Side-chain substitutions in a minibinder against 6-carboxy-5,6,7,8-tetrahydropterin synthase

The binder covers a histidine-rich surface of bacterial 6-carboxy-5,6,7,8-tetrahydropterin synthase, formed by several strand segments with loops and helices along their edges. All structures and outcomes here come from computational modelling rather than measurement.

Target sequence: MYKVTKEISFCYGHRLMHHAGKCRHLHGHSARAAITIAADELDRQGMVCDFSDIDAAARQLIDEQFDHNMLLHRDDPALPWLRQNNERHLVLDEHPTAEALAKMIYRHMQAQGYRVVQVAIWETATAHASYSE

Starting design, a helical minibinder of 87 residues: GVSEIIDLLRKGISPDAAWALWEKANAKSKKKKYSMALFMILSAFADTGGNVDIAIKNAEDFLRKNPDDELIKELLEALKEVKKEQQ

The two are predicted to dock like this:
């Protein structure tokens, strides 16, 4: 079994709902997604797949929905304020944690036809969350 | 302005200070409300322990998609000045 990993950097905002619902509790992360794809056999060019194809497929989700965007749980009390002020945001059914983002990227890449081994999200240089099935 | 952003970068910025700066910029704007990108980039900057290179990349990435955002252009200029001081 062969594996390749492509890394993609992005920036996003969110907050932890356990704090009282003021926008001042919003904060940003510079994150890095590591997407690992596998194959049992290589293609005609000797690759699992082209890294640029992984990048493009992943950016369909990351660039369009996560990057430079505010990600909020559907019950977040900051949502009325964001809507009233016409602030760009994405509403999630899960808390917008690195774990949730890893799963969303995993499922997106799987839906694109890739054999996904793992997606890892690094929110800092020393800590990450990952999703596998 | 640029000089105000530089001063905040030198002092160590917090999410609250980033939010206040964004609110102040919007209060002075006559045409359009600025994107929360300023807040997100500066908050992420604080979270990385003040990594100027990461902040510059995030500002450049935003401007590639939003080339007319004058506030993020000012942020990028301020970040480059702070980076120059660190060398």
């Amino acid at each position: 079994m062969y594996k390749v990993t492509k890394e993609i950097s992005f920036c996003y905002g969110h907050r932890l709902m356990h704090h009282a619902g003021k926008c001042r509790h919003l904060h940003g992360h510079s994150a890095r997604a590591a997407i690992t794809i596998a194959a049992d056999e290589l293609d005609r060019q000797g690759m699992v797949c082209d890294f640029s194809d992984i990048d493009a497929a992943a950016r369909q989700l990351i660039d369009e929905q996560f990057d430079h965007n505010m990600l909020l749980h559907r019950d977040d009390p900051a949502l009325p304020w964001l809507r009233q002020n016409n602030e760009r945001h994405l509403v999630l059914d899960e808390h917008p944690t690195a774990e949730a983002l890893a799963k969303m990227i995993y499922r997106h890449m799987q839906a694109q036809g890739y054999r996904v081994v793992q997606v890892a999200i690094w929110e800092t240089a020393t800590a990450h969350a990952s999703y596998s099935e | 302005g640029v000089s105000e952003i530089i001063d905040l970068l030198r002092k160590g910025i917090s999410p609250d200070a980033a939010w206040a700066l964004w609110e102040k910029a919007n209060a002075k704007s006559k045409k359009k409300k600025y994107s929360m990108a300023l807040f997100m980039i500066l908050s992420a900057f604080a979270d990385t322990g003040g990594n100027v290179d990461i902040a510059i990349k995030n500002a450049e990435d935003f401007l590639r998609k939003n080339p007319d955002d004058e506030l993020i252009k000012e942020l990028l200029e301020a970040l480059k000045e702070v980076k120059k001081e660190q060398q």

Helix 3 of the binder lies across the target's strands, helix 2 reaches target Leu26 and Trp81, and helix 4 runs past target His68. Each mutant is built on, and compared with, the best design so far. Substitutions always refer to the binder.

With P15Y in place, the binder is predicted to underperform the starting design by a wide margin. Binder Pro15, in helix 2, only grazes target Leu26, yet the tyrosine mutant has no reliable pose. That small contact does not explain the loss; the larger ring may not fit, or proline may help shape the helix.

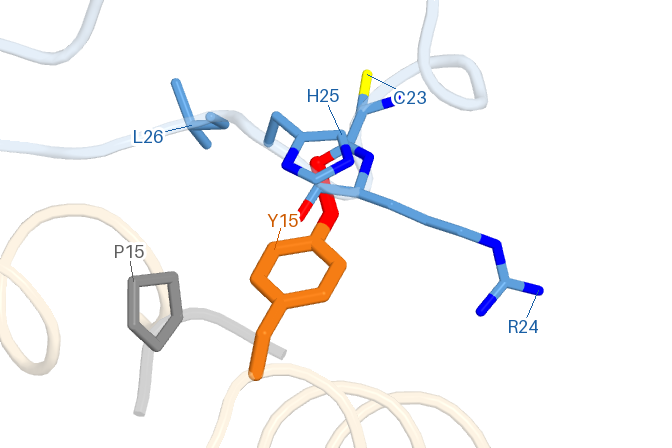
P15Y near target Cys23, Arg24, His25 and Leu26, with the old side chain gray, the new one orange and target residues blue. Throughout, dashed lines are the polar contacts of just the one model drawn; a bond that most other predictions lack is treated as absent in the text.

In the mutant combining Y34N, M40W, D47E and D61E, the predicted hold on the target is weaker. In helix 3, binder Trp40 adds target Cys11 to the methionine's contacts, and binder Glu47 hydrogen-bonds to target Ser30 as well as His29. However, the pose shifts, and binder Trp19 and Trp22 both leave target Trp81. The larger side chains may gain local contacts at the expense of helix 2.

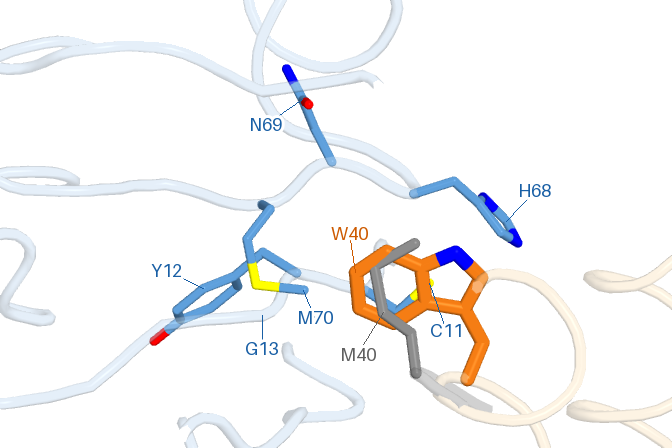
M40W with target Cys11, Tyr12, Gly13, His68, Asn69 and Met70.

With P15K, K33R, F39I and A44I, predicted recognition of the target is far poorer, and no dependable pose emerges. Previously, binder Phe39 rests against target Leu26, His27 and Met70, binder Ala44 against target His29 and Ser30, and binder Lys33 forms a salt bridge with target Glu87. Lost aromatic packing or crowding at position 44 could contribute, but neither is isolated.

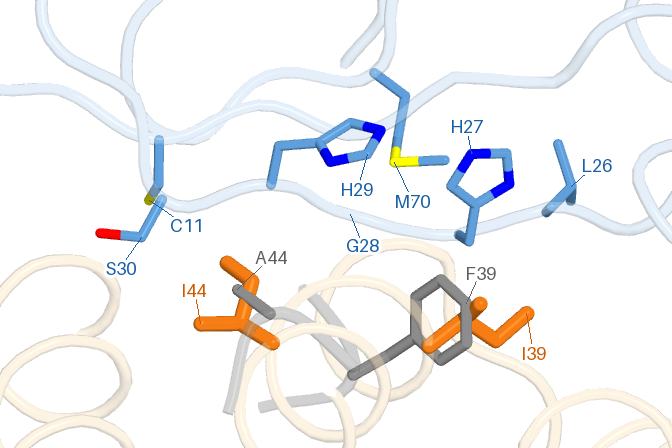
A44I and F39I with target Leu26, His27, His29, Ser30 and Met70.

The M40I mutant's modelled grip is much tighter than before. Like methionine, binder Ile40 sits against target Tyr12, His68, Asn69 and Met70, but it trades Gly13 for Cys11. Isoleucine branches close to the backbone and has fewer conformations, so it may fill this site with less loss of freedom. This mutant becomes the best design so far.

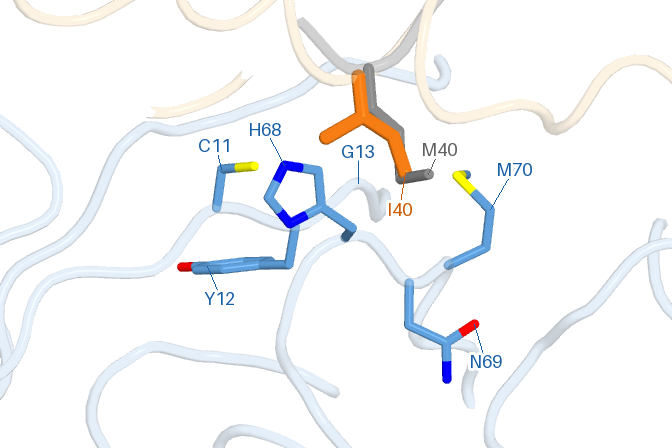
M40I with target Cys11, Tyr12, Gly13, His68, Asn69 and Met70.

Binding with K32H, Y34L, K57M and D61F is likely far worse than that of the M40I design. These loop and helix 4 positions touch the target lightly at most, before and after; binder Met57 and Phe61 merely brush target Ser9 and His68, respectively. Binder Trp19 loses target Trp81, but the contacts otherwise offer little explanation for so large a drop.

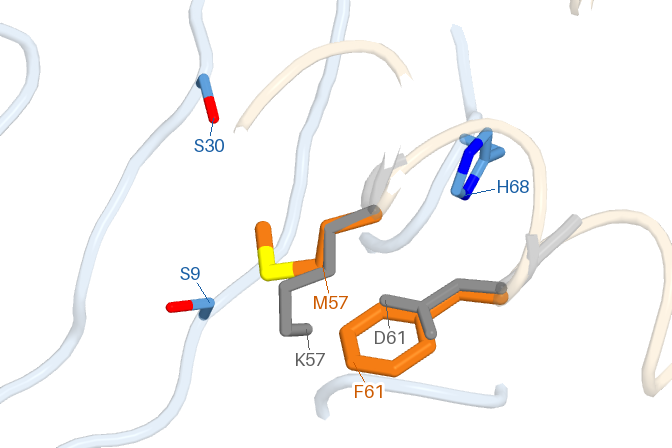
D61F and K57M near target Ser9, Ser30 and His68.

With S43T in place, the binder is predicted to roughly match the best design so far. Binder Thr43, in helix 3, keeps serine's hydrogen bond to the backbone of target Gly28 and adds packing against target His27, while binder Trp19 loses target Leu26. The extra methyl group appears tolerated, but the mutant is not carried forward.

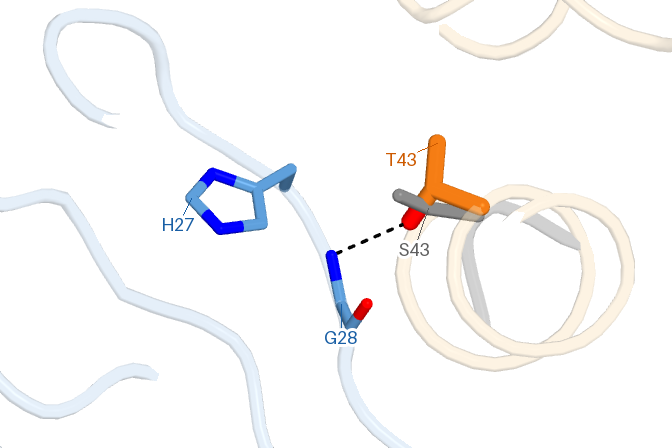
S43T with target His27 and Gly28.

In the mutant carrying K33H, S43N, A44H and K65R, the computed hold is much weaker, with no convincing pose. The substitutions replace the hydroxyl that bonds to target Gly28, the small alanine against target His29 and Ser30, and the lysine now paired with target Asp63. Helix 3 may lie too close to the target for larger residues at 43 and 44, although the individual effects are unresolved.

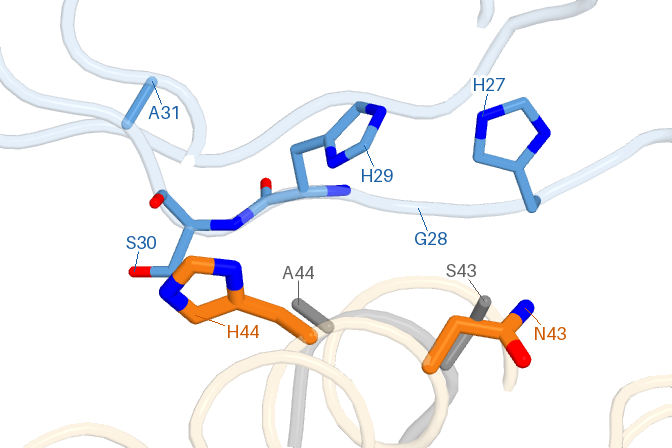
A44H and S43N, laid onto the earlier design's pose, near target His27, Gly28, His29 and Ser30.

With W19S, F39W, S43G and N58A, modelled recognition is far poorer, and the binder cannot be placed reliably. Binder Trp19 previously packs against target Leu26 and Trp81, while binder Asn58, in helix 4, contacts target Cys11 and hydrogen-bonds to target Ser30. The mutant removes an aromatic ring and two polar side chains while enlarging residue 39, so several causes are plausible.

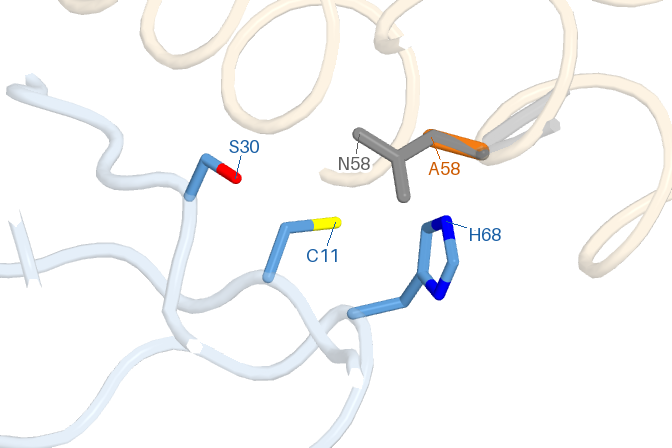
N58A with target Cys11, Ser30 and His68.

The N58L mutant's predicted grip is much looser, and its pose is uncertain. Leucine is close to asparagine in size, but its side chain cannot hydrogen-bond to target Ser30. Because this substitution is made alone, it suggests that binder position 58 needs a polar group.

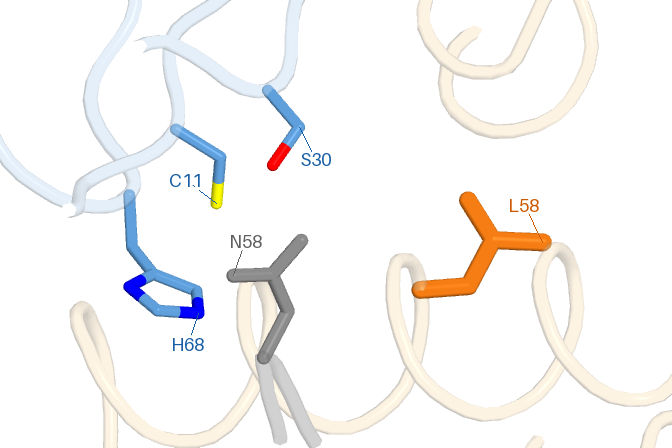
N58L, laid onto the earlier design's pose, near target Cys11, Ser30 and His68.

Binding with W22Y, N26K, S43T and N58H is likely better than that of the best design so far. In helix 2, binder Tyr22 exchanges tryptophan's packing on target Trp81 and Glu87 for a hydrogen bond to Glu87. Binder Lys26 adds a salt bridge to that same carboxylate, where asparagine made no lasting contact. Binder His58 keeps the hydrogen bond to target Ser30 and the backbone bond to target His68, and extends its packing from target Cys11 to Phe10 and Ser30. S43T was neutral alone, so the gain may lie with the others, though none is isolated. All four are carried forward with M40I.

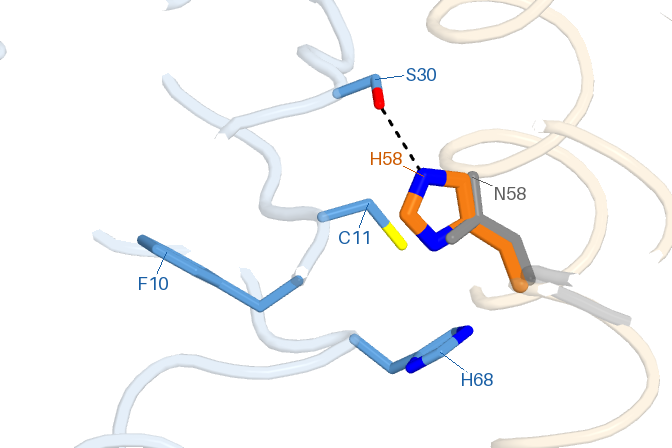
N58H with target Phe10, Cys11, Ser30 and His68.

With D16S, M36Q, K57Y and F62I, the binder is predicted to fall far short of this new best design, and no trustworthy pose is found. Binder Met36, in a loop, previously lies against target Met70 and Glu87, and binder Phe62 against target His68; the other two positions are peripheral. A polar glutamine and a smaller isoleucine may each weaken that packing.

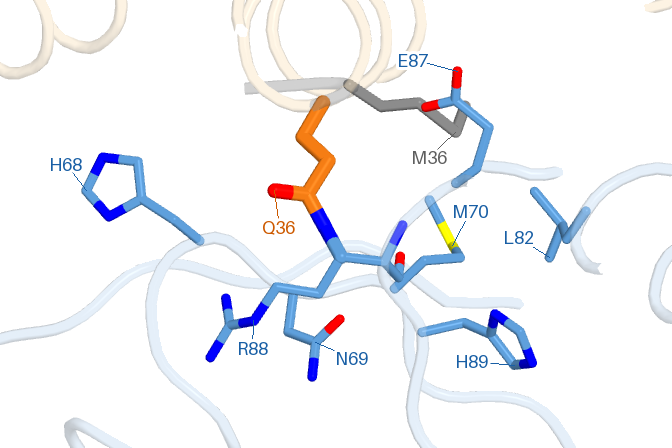
M36Q near target His68, Met70, Leu82 and Glu87.

When P15Y is made on the current background, the modelled hold is much weaker. Binder Pro15 now just brushes target His27, and the tyrosine mutant again lacks a reliable pose. The substitution is thus disfavored in both settings, for reasons the contacts do not reveal.

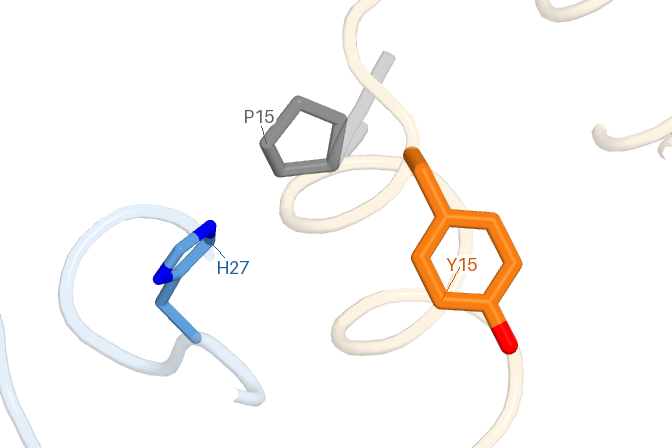
P15Y, laid onto the earlier design's pose, near target His27.

In the D47E mutant, predicted recognition is far poorer, with no dependable pose. Binder Asp47 hydrogen-bonds to target His29, and glutamate carries the same charge one carbon farther out. Glutamate did reach His29 in the earlier mutant with M40W, but in a shifted pose that also fared worse. The longer side chain may therefore be hard to accommodate without moving the binder.

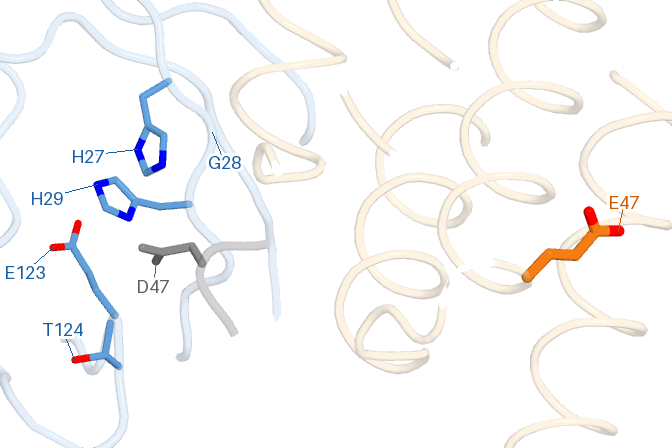
D47E, laid onto the earlier design's pose, near target His27, His29 and Glu123.

The mutant with S35G, I54F, F62N and K65N has a much looser computed grip. Binder Asn65 cannot maintain lysine's salt bridge to target Asp63, and binder Asn62 still meets target His68 but without an aromatic ring. Positions 35 and 54 remain marginal contacts, and binder Trp19 moves from target Leu26 to Arg24. The lost charge and ring in helix 4 are plausible contributors.

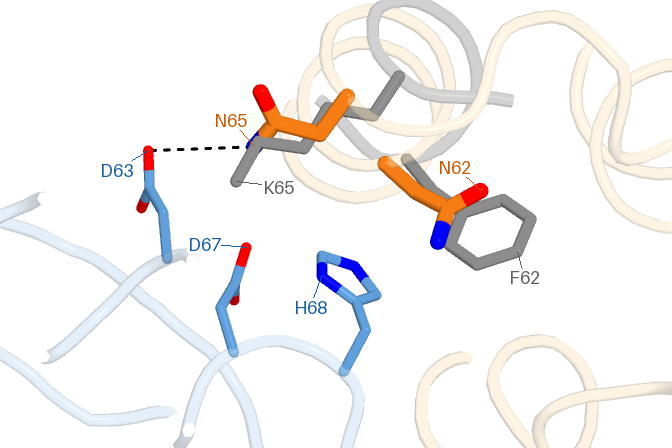
K65N and F62N with target Asp63, Asp67 and His68.

Binding with I40L, D61N, F62I and K65Q is likely far worse than that of the best design so far. Binder Leu40 gains target Gly28 but gives up Cys11, Tyr12 and Asn69, while neighboring binder Phe39 loses target His27 and Met70. Binder Gln65 forfeits the salt bridge to target Asp63, and a new hydrogen bond from binder Asn61 to the backbone of target Ser9 does not compensate. Shape at position 40 may matter as much as hydrophobicity, although the other substitutions confound the comparison.

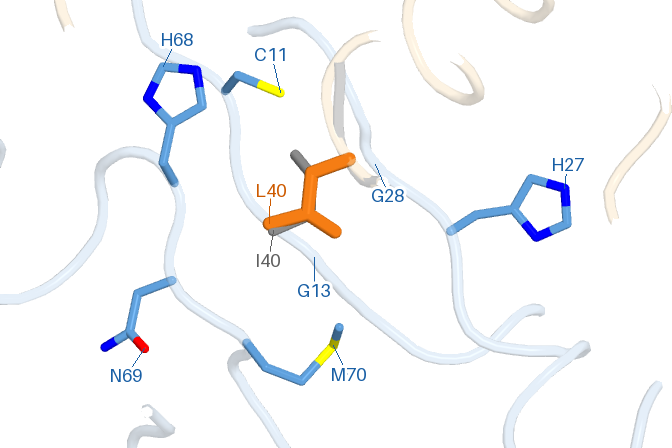
I40L with target Cys11, Gly13, Gly28, His68, Asn69 and Met70.

With W19K, I54L, H58D and A59V, the binder is predicted to underperform the best design so far. Binder Lys19 retains none of tryptophan's packing on target Cys23, Leu26 and Trp81. Binder Asp58 preserves both hydrogen bonds but no longer packs against target Phe10 or Ser30, although binder Leu54 now does so against Ser30. The loss of two rings may explain the decline, while the retained bond to Ser30 fits a preference for polarity at 58.

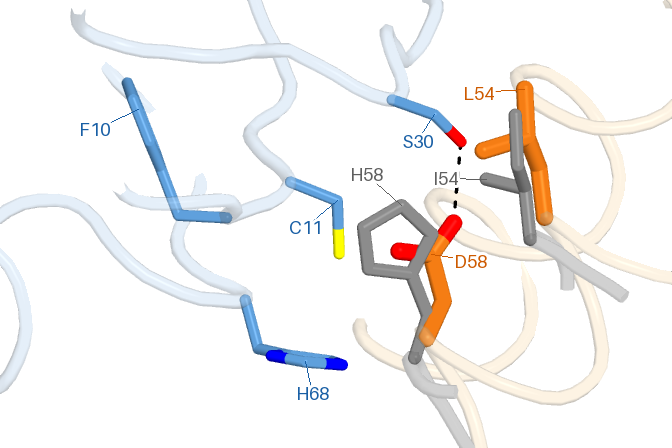
H58D and I54L with target Phe10, Cys11, Ser30 and His68.

The best design overall carries W22Y, N26K, M40I, S43T and N58H. It is predicted to bind far better than the starting design, and its interface is modelled with confidence.

Final sequence: GVSEIIDLLRKGISPDAAWALYEKAKAKSKKKKYSMALFIILTAFADTGGNVDIAIKHAEDFLRKNPDDELIKELLEALKEVKKEQQ

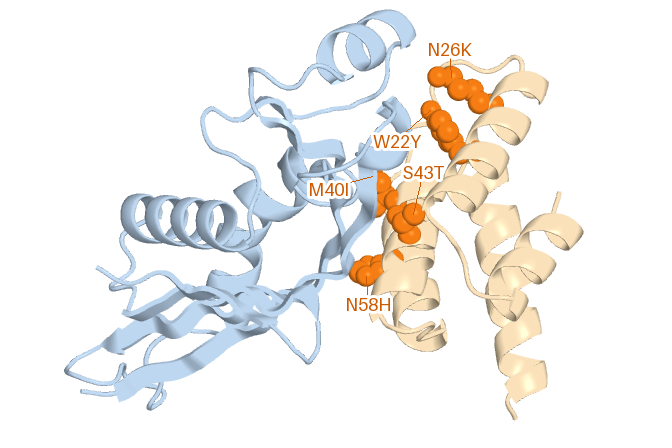
The final complex, with the target pale blue, the binder pale orange and side chains that differ from the start as orange spheres.

The predictions favor a closely fitted helix 3, with isoleucine at binder position 40 against target Cys11, Tyr12 and His68 through Met70. Single substitutions also support serine or threonine at 43 for the backbone of target Gly28, aspartate at 47 for target His29, and a polar residue at 58 for target Ser30, with histidine offering additional packing. They argue against tyrosine in place of binder Pro15, glutamate at 47 and leucine at 58.

With less certainty, since the evidence comes from combined substitutions, the predictions favor retaining binder Trp19, Met36, Phe39 and Phe62 for packing and a small residue at 44. At the edges, they favor binder Tyr22 and Lys26 facing target Glu87, and binder Lys65 facing target Asp63. Adding bulk along helix 3, stripping these packing side chains or neutralizing Lys65 is expected to be unfavorable for binding.